Scientist: The starting design is a nanobody against the RNA polymerase alpha subunit C-terminal domain-containing protein of Sphaerochaeta associata.

Target sequence: MKNSKMEQTCERGHTYEKSTDCPVCPICERMKTEGPFRAILSSPASNALESAGINNLQELANHTESEILKLHGMGPASIPKLRIALSNAGLRFRNS

Starting nanobody: EVQLVESGGGLVQAGGSLRLSCVASGITVSTQVLAWYRQPPGNERDWVATIIGDILDYADSVKGRFTVSRDNAKNTLYLQMNSLEPEDTATYYCWDLRYEIWGQGTLVTVSS

Co-folded model of the target and the binder:
Amino acid sequence: MKNSKMEQTCERGHTYEKSTDCPVCPICERMKTEGPFRAILSSPASNALESAGINNLQELANHTESEILKLHGMGPASIPKLRIALSNAGLRFRNS
Amino acid sequence: EVQLVESGGGLVQAGGSLRLSCVASGITVSTQVLAWYRQPPGNERDWVATIIGDILDYADSVKGRFTVSRDNAKNTLYLQMNSLEPEDTATYYCWDLRYEIWGQGTLVTVSS
């Protein structure tokens, strides 16, 4: 295991040079404002949705809550926020 | 057809207060997930605050100084900014999650 100041690869596959004390991928940070879920979710949870190809509420509604919770980086605290966001758009998670 | 229009920006002295408005048309602010962002001169757009249902969430840099609220009768989202600092100088934007629509922005300049 090595986290040198050389090249690192983040959990989403980006490569970058890490500053000494920053655990955050700078490429992922620059993408914060591109995804709609970044306004309501943490970076790991937002990344999980984006990596699964879920980039809007309509696409999110095609999935069950269980499917979303299985995504790497998705925590159960995110589900109430997503449920509210879907409901406010007249949508809901798919039934299992 | 969905539009967000920000207003209320201007020049203000450090320590002062300002209230920004975001008037919506084509959507109802009471039912939407809405956010405020800001873009300091020469920098990236930064998240400021989000309202989702009854949940209010703020960036650490503005907690305790900024407050988001709604006026459903006017279909308007507000950002109350208190204890302003020169670092708060930016163009402020409101944003809607459902349609991913930005307003045109309103400039806030905080002088020392």

How does it sit, numbering each chain sequentially?

Colleague: On a mostly helical patch. In CDR3, Trp95, Leu97 and Arg98 cover the target's Pro36, Ala39, Leu57 and Ala89. CDR2 meets target Ala39, Ile40, Lys81 and Ile84, CDR1 reaches target Ala85 and Asn88, and framework Glu44 forms a salt bridge with target Arg30. These structures and all the outcomes are model predictions, so experiments may disagree.

Scientist: The binder's Trp95 rests on target Pro36 and Ala39. Where does Trp95Phe land relative to the baseline, our best design so far?

Colleague: Below it, in the prediction, with no reliable placement on the target. The smaller ring probably covers those residues less well.

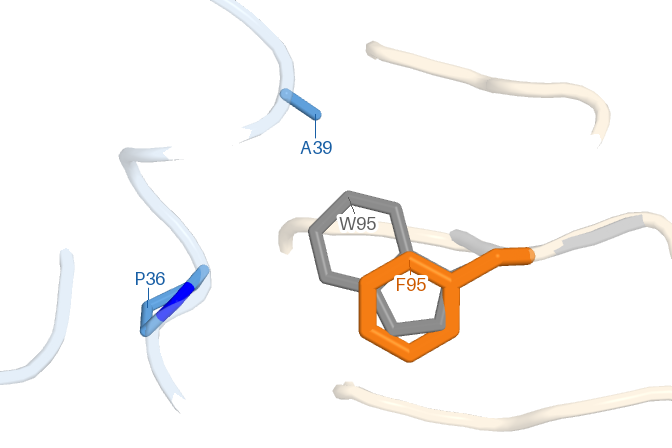
Trp95Phe overlaid on the baseline pose by Pro36 and Ala39, with the old side chain gray, the new one orange and target residues blue. Here and below, any dashes link polar atoms that lie close in one sampled model; the discussion ignores those that don't recur across predictions.

Scientist: Leu97 lies against target Pro36 and Leu57. What happens to affinity with Leu97Ser?

Colleague: Predicted affinity falls, and the binding position becomes uncertain. A short, polar serine likely leaves that hydrophobic surface unfilled.

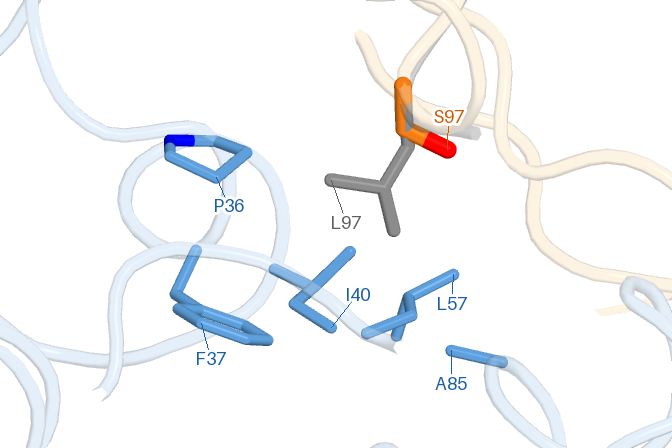
Leu97Ser overlaid on the baseline pose near target Pro36, Phe37 and Leu57.

Scientist: Glu100 in CDR3 only grazes target Pro36 and Asn56. Weaker or stronger with Glu100Gln?

Colleague: Stronger, as modelled, so this becomes the baseline. Gln100 packs against Pro36 and hydrogen-bonds to the backbone of target Asn55. Binder Leu97 also picks up target Phe37, and Glu44 nestles against target Arg30. The neutral amide can donate a hydrogen bond where glutamate cannot, which may explain the gain.

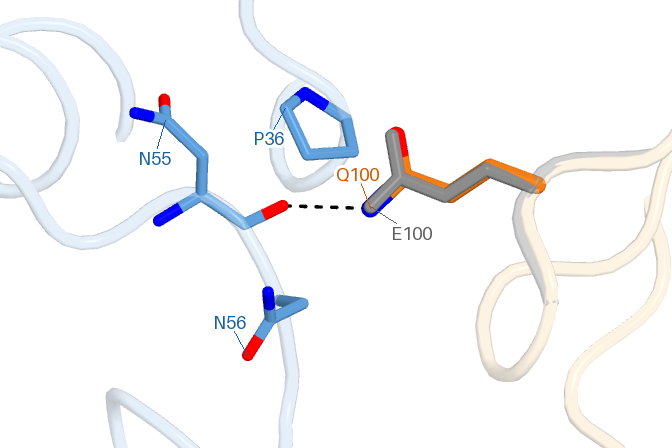
Glu100Gln by target Pro36, Asn55 and Asn56, with the old binder laid onto the new pose.

Scientist: Ile52 in CDR2 contacts target Ile40, Lys81 and Ile84. Would I regret ordering Ile52Tyr?

Colleague: Probably. Predicted binding gets far worse, and no convincing complex emerges. The space between those helical residues seems too tight for a tyrosine ring.

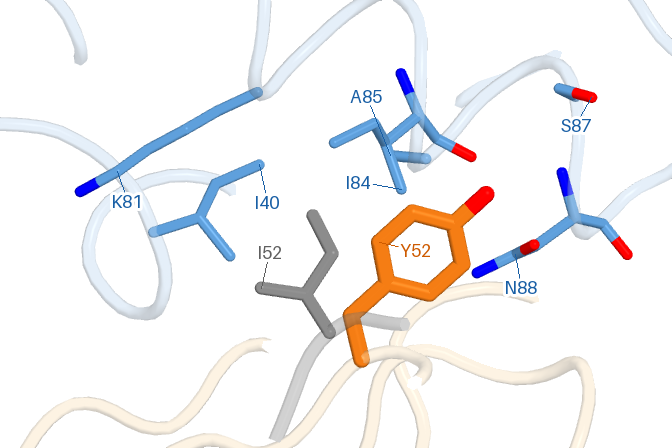
Ile52Tyr overlaid on the baseline pose near target Ile40, Lys81 and Ile84.

Scientist: Leu97 now touches target Pro36, Phe37 and Leu57. Does Leu97Met sacrifice binding strength?

Colleague: Yes, predicted strength drops. Methionine keeps Pro36 and Phe37 and reaches target Ile40 and Ala85, but lets go of Leu57. Its flexible chain may fit less snugly than branched leucine.

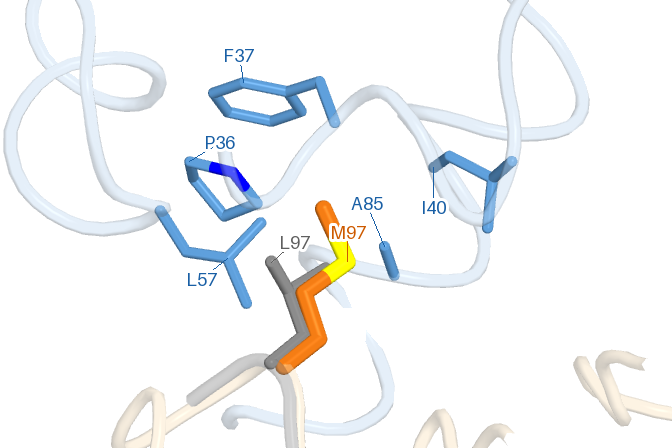
Leu97Met among target Pro36, Phe37, Ile40, Leu57 and Ala85.

Scientist: Starting from that same leucine and its contacts, is Leu97Tyr an improvement?

Colleague: No, a large predicted regression, without a trustworthy pose. A bulky ring tipped with a hydroxyl is probably hard to bury there.

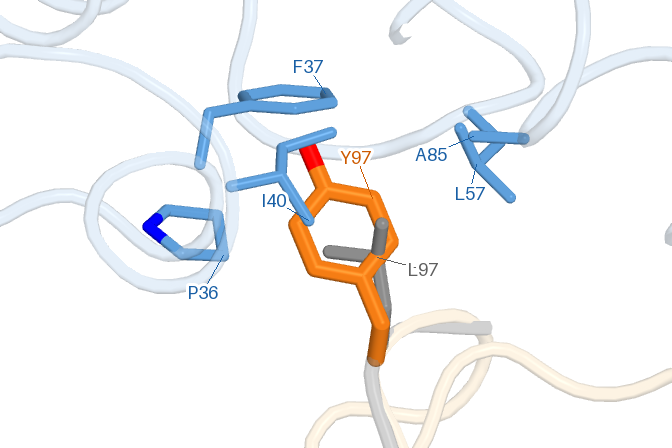
Leu97Tyr overlaid on the baseline pose near target Pro36, Phe37 and Leu57.

Scientist: Back to Trp95, over target Pro36 and Ala39. Where does Trp95Lys land?

Colleague: Far below the baseline in the prediction, and the mutant finds no definite position. Lysine brings a charge to a nonpolar contact. Together with the phenylalanine result, that suggests the broad indole matters.

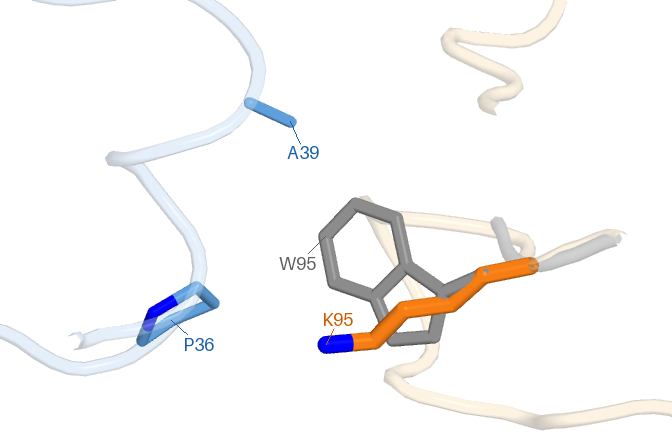
Trp95Lys overlaid on the baseline pose by target Pro36 and Ala39.

Scientist: Arg98 leans on target Ala89. What does Arg98Leu do to affinity?

Colleague: Computed affinity holds about steady, so arginine stays. Leucine keeps Ala89 and adds target Leu57, while binder Glu44 loses its packing against target Arg30. The charge at position 98 appears dispensable.

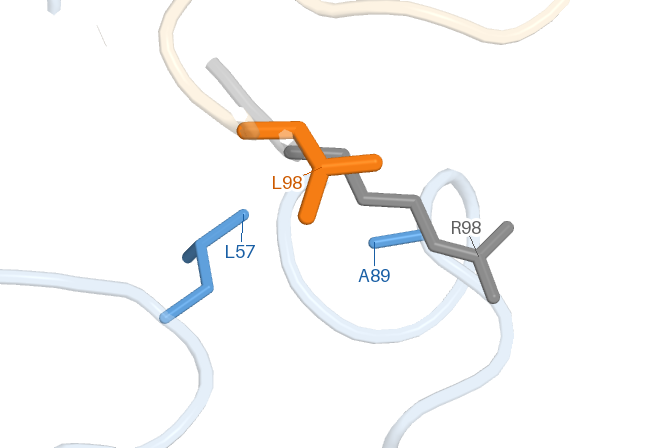
Arg98Leu beside target Leu57 and Ala89.

Scientist: Leu97 still sits on target Pro36, Phe37 and Leu57. Weaker or stronger with Leu97Phe?

Colleague: Weaker, by prediction. The ring keeps those partners and adds target Ile40 and Ala85, but the pose shifts. Binder Ile55 gains packing on target Lys81, and Arg98 bonds to the backbone of target Asn88. Meanwhile Gln100 loses its hydrogen bond to target Asn55, and Glu44 its packing on target Arg30. Making room for the ring apparently costs more than it returns.

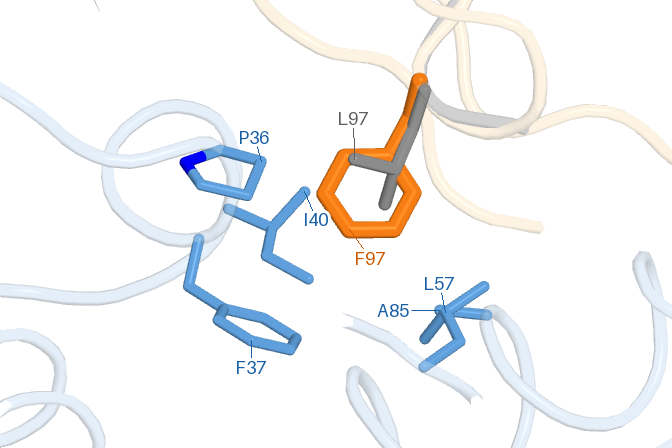
Leu97Phe near target Pro36, Phe37, Ile40 and Leu57, with the old binder laid onto the new pose.

Scientist: Take Ile52 again, against target Ile40, Lys81 and Ile84. Is Ile52Leu an order I'd regret?

Colleague: No, it improves predicted binding and is carried forward. Leucine retains those contacts and adds target Ala85, while framework Trp47 settles onto target Ala39. Moving the branch point outward probably improves the fit without tyrosine's bulk.

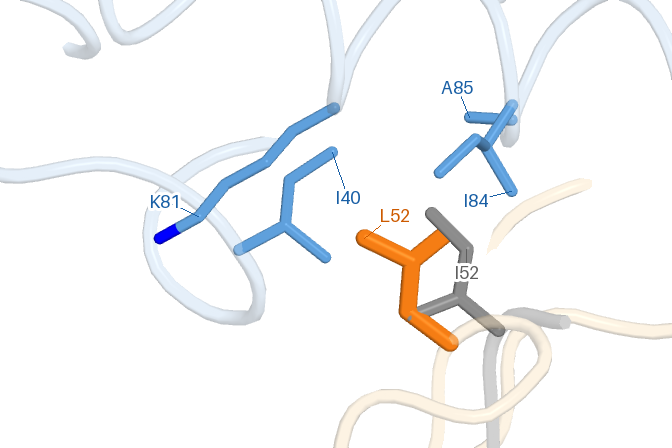
Ile52Leu among target Ile40, Lys81, Ile84 and Ala85.

Scientist: Next door, Gly53 brushes target Ile84 and Asn88. Does Gly53Ser cost any strength?

Colleague: No, modelled strength is roughly preserved, and the baseline keeps glycine. Serine just skims Ile84. Binder Leu52 loses target Ile40, but Glu44 no longer sits near the like charge of target Glu34, so the changes may offset each other.

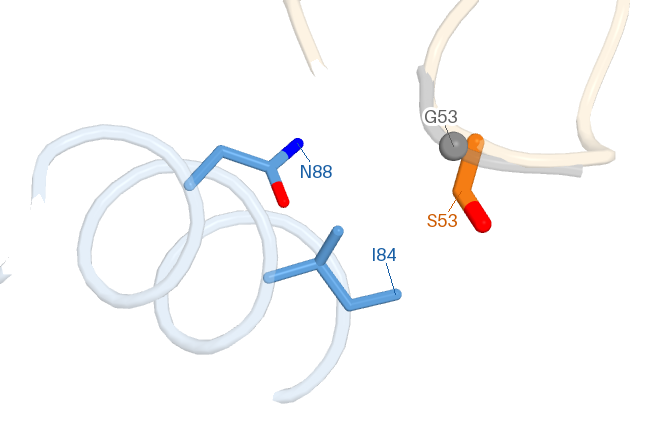
Gly53Ser near target Ile84 and Asn88.

Scientist: Val33 in CDR1 packs against target Ala85. Does Val33Ile improve binding?

Colleague: No, it is predicted to be much worse. Isoleucine touches target Ile84, Ala85 and Asn88, and binder Leu97 gains target Ile40. However, Leu52 comes off Ala85 and Gln100 off target Pro36. The extra carbon may wedge the surfaces out of their better fit.

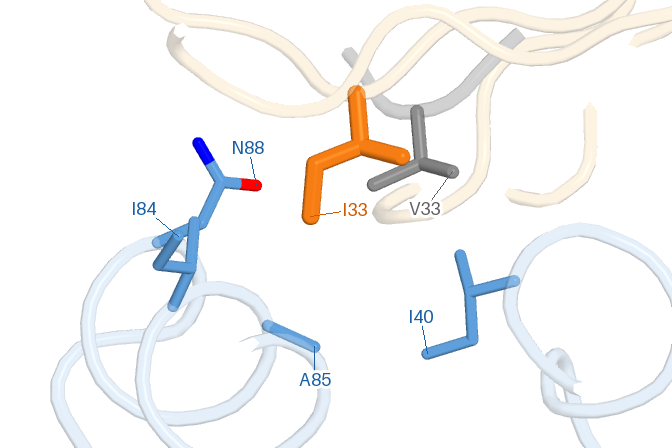
Val33Ile among target Ile40, Ile84, Ala85 and Asn88.

Scientist: With Leu52 in place, Leu97 still contacts target Pro36, Phe37 and Leu57. Where does Leu97Phe land now?

Colleague: Far below the baseline, as computed. It adds target Ile40, but again the binder loses Gln100's bond to target Asn55 and Glu44's packing on target Arg30. The ring seems to disturb the same contacts in both backgrounds.

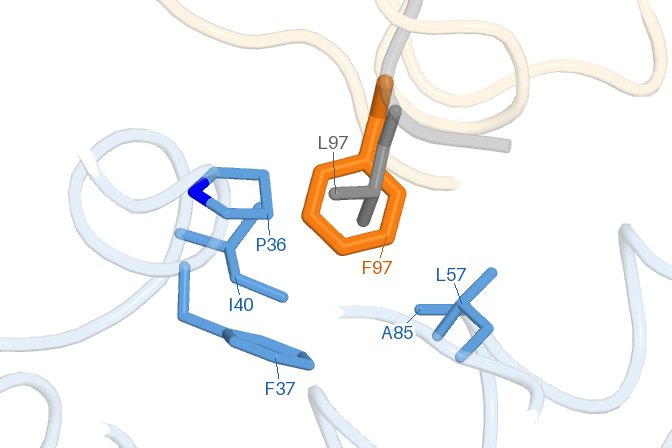
Leu97Phe among target Pro36, Phe37, Ile40, Leu57 and Ala85.

Scientist: Returning to Val33 and its contact with target Ala85, what happens to affinity with Val33Thr?

Colleague: Predicted affinity rises, making this the new baseline. The binder's Thr33 trades that packing for a hydrogen bond to target Asn88. Threonine is about valine's size, so it likely supplies a polar partner without crowding.

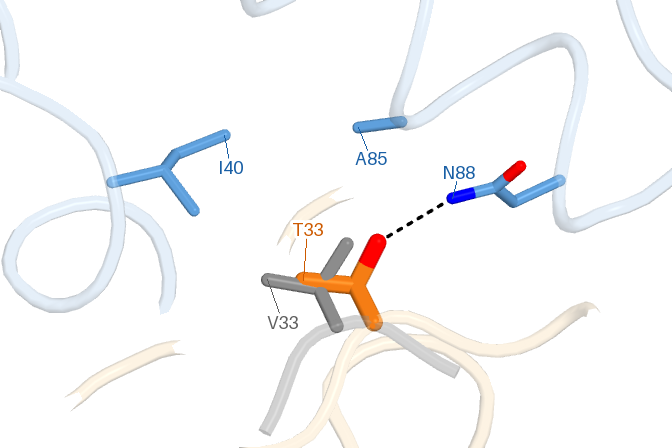
Val33Thr near target Ile40, Ala85 and Asn88.

Scientist: In this baseline, Leu97 rests on target Pro36 and Leu57. Weaker or stronger with Leu97Tyr?

Colleague: Much weaker in the prediction, again with no credible docking. The substitutions elsewhere don't seem to have made room for tyrosine.

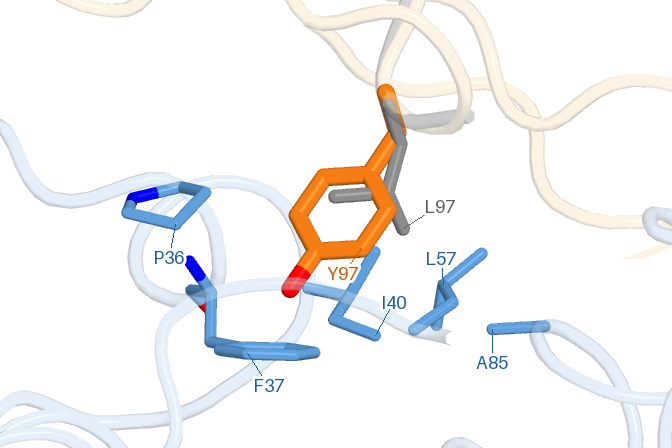
Leu97Tyr overlaid on the baseline pose near target Pro36, Ile40 and Leu57.

Scientist: The binder's Thr33 hydrogen-bonds to target Asn88. Would I regret Thr33Pro?

Colleague: Probably, since expected binding is far worse and the pose is unresolved. Proline lacks the hydroxyl, but so does valine, so its constraint on the backbone may be the greater problem.

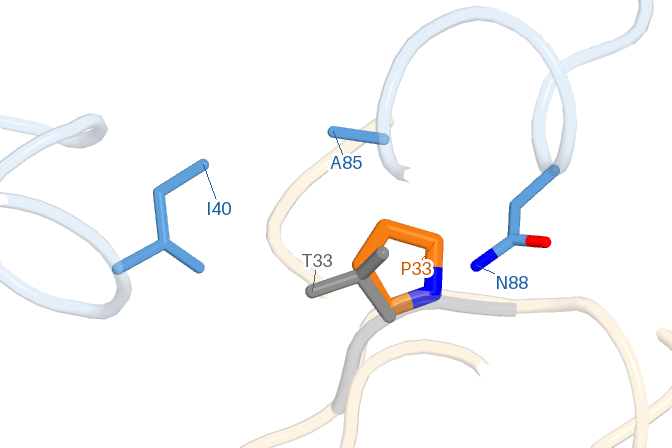
Thr33Pro overlaid on the baseline pose near target Ile40, Ala85 and Asn88.

Scientist: Gln100 packs against target Pro36 and bonds to the Asn55 backbone. Does Gln100His sacrifice strength?

Colleague: Yes, predicted strength falls sharply, with no dependable pose. Histidine can donate a hydrogen bond too, but its rigid ring may lack glutamine's reach and angle.

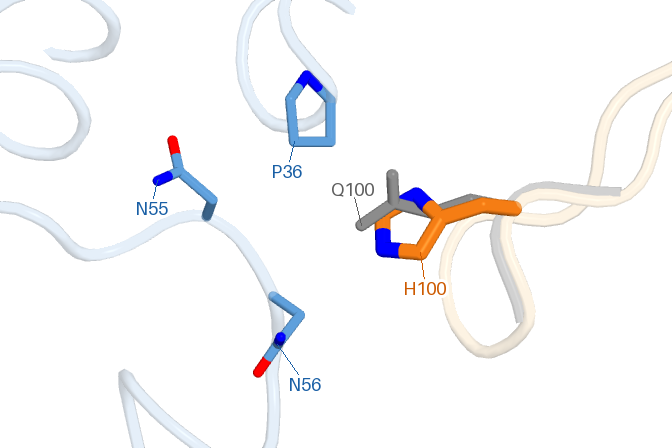
Gln100His overlaid on the baseline pose by target Pro36, Asn55 and Asn56.

Scientist: Thr31 in CDR1 began with a backbone hydrogen bond to target Asn88 and now only grazes it. Is Thr31Ser an improvement?

Colleague: No, modelled binding is about the same, and threonine stays. Serine touches Asn88 just as lightly, so the methyl group probably contributes little.

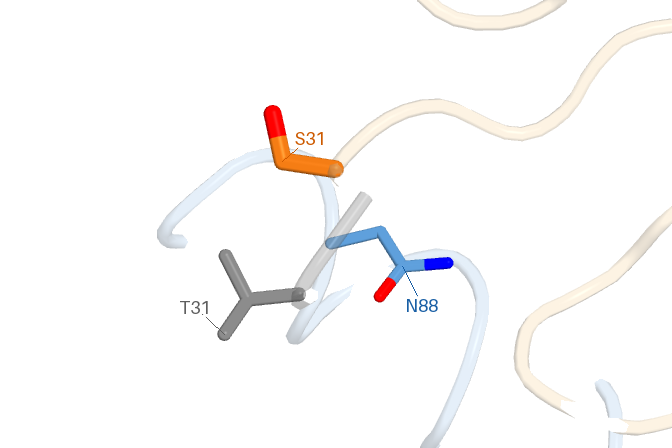
Thr31Ser beside target Asn88.

Scientist: Which design comes out best overall?

Colleague: Val33Thr/Ile52Leu/Glu100Gln, which is predicted to bind far better than the start, with a confidently modelled interface.

Final sequence: EVQLVESGGGLVQAGGSLRLSCVASGITVSTQTLAWYRQPPGNERDWVATILGDILDYADSVKGRFTVSRDNAKNTLYLQMNSLEPEDTATYYCWDLRYQIWGQGTLVTVSS

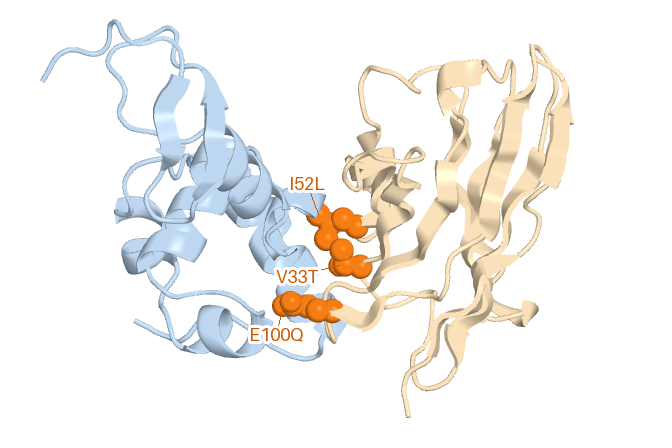
The final complex, with the target pale blue, the binder pale orange and the side chains that differ from the start as orange spheres.

Scientist: So what does this target want from a binder?

Colleague: The predictions favor closely fitted hydrophobic side chains: tryptophan at binder position 95 over target Pro36 and Ala39, leucine at 97 against target Pro36 and Leu57, and leucine at 52 among target Ile40, Lys81, Ile84 and Ala85. Alongside them, they favor neutral hydrogen bonders, with threonine at 33 for target Asn88 and glutamine at 100 for the target's Asn55 backbone. Binder Trp47 and Thr50 on target Ala39, and Glu44 paired with target Arg30, complete the interface, though their importance is untested. Positions 31, 53 and 98 tolerate the substitutions tried.

The predictions argue against aromatic rings at 52, 97 or 100, serine or methionine at 97, a smaller ring or a charge at 95, and isoleucine or proline at 33. Several mutants touch more of the target and still fare worse, so the fit that preserves neighboring contacts appears to matter more than added bulk.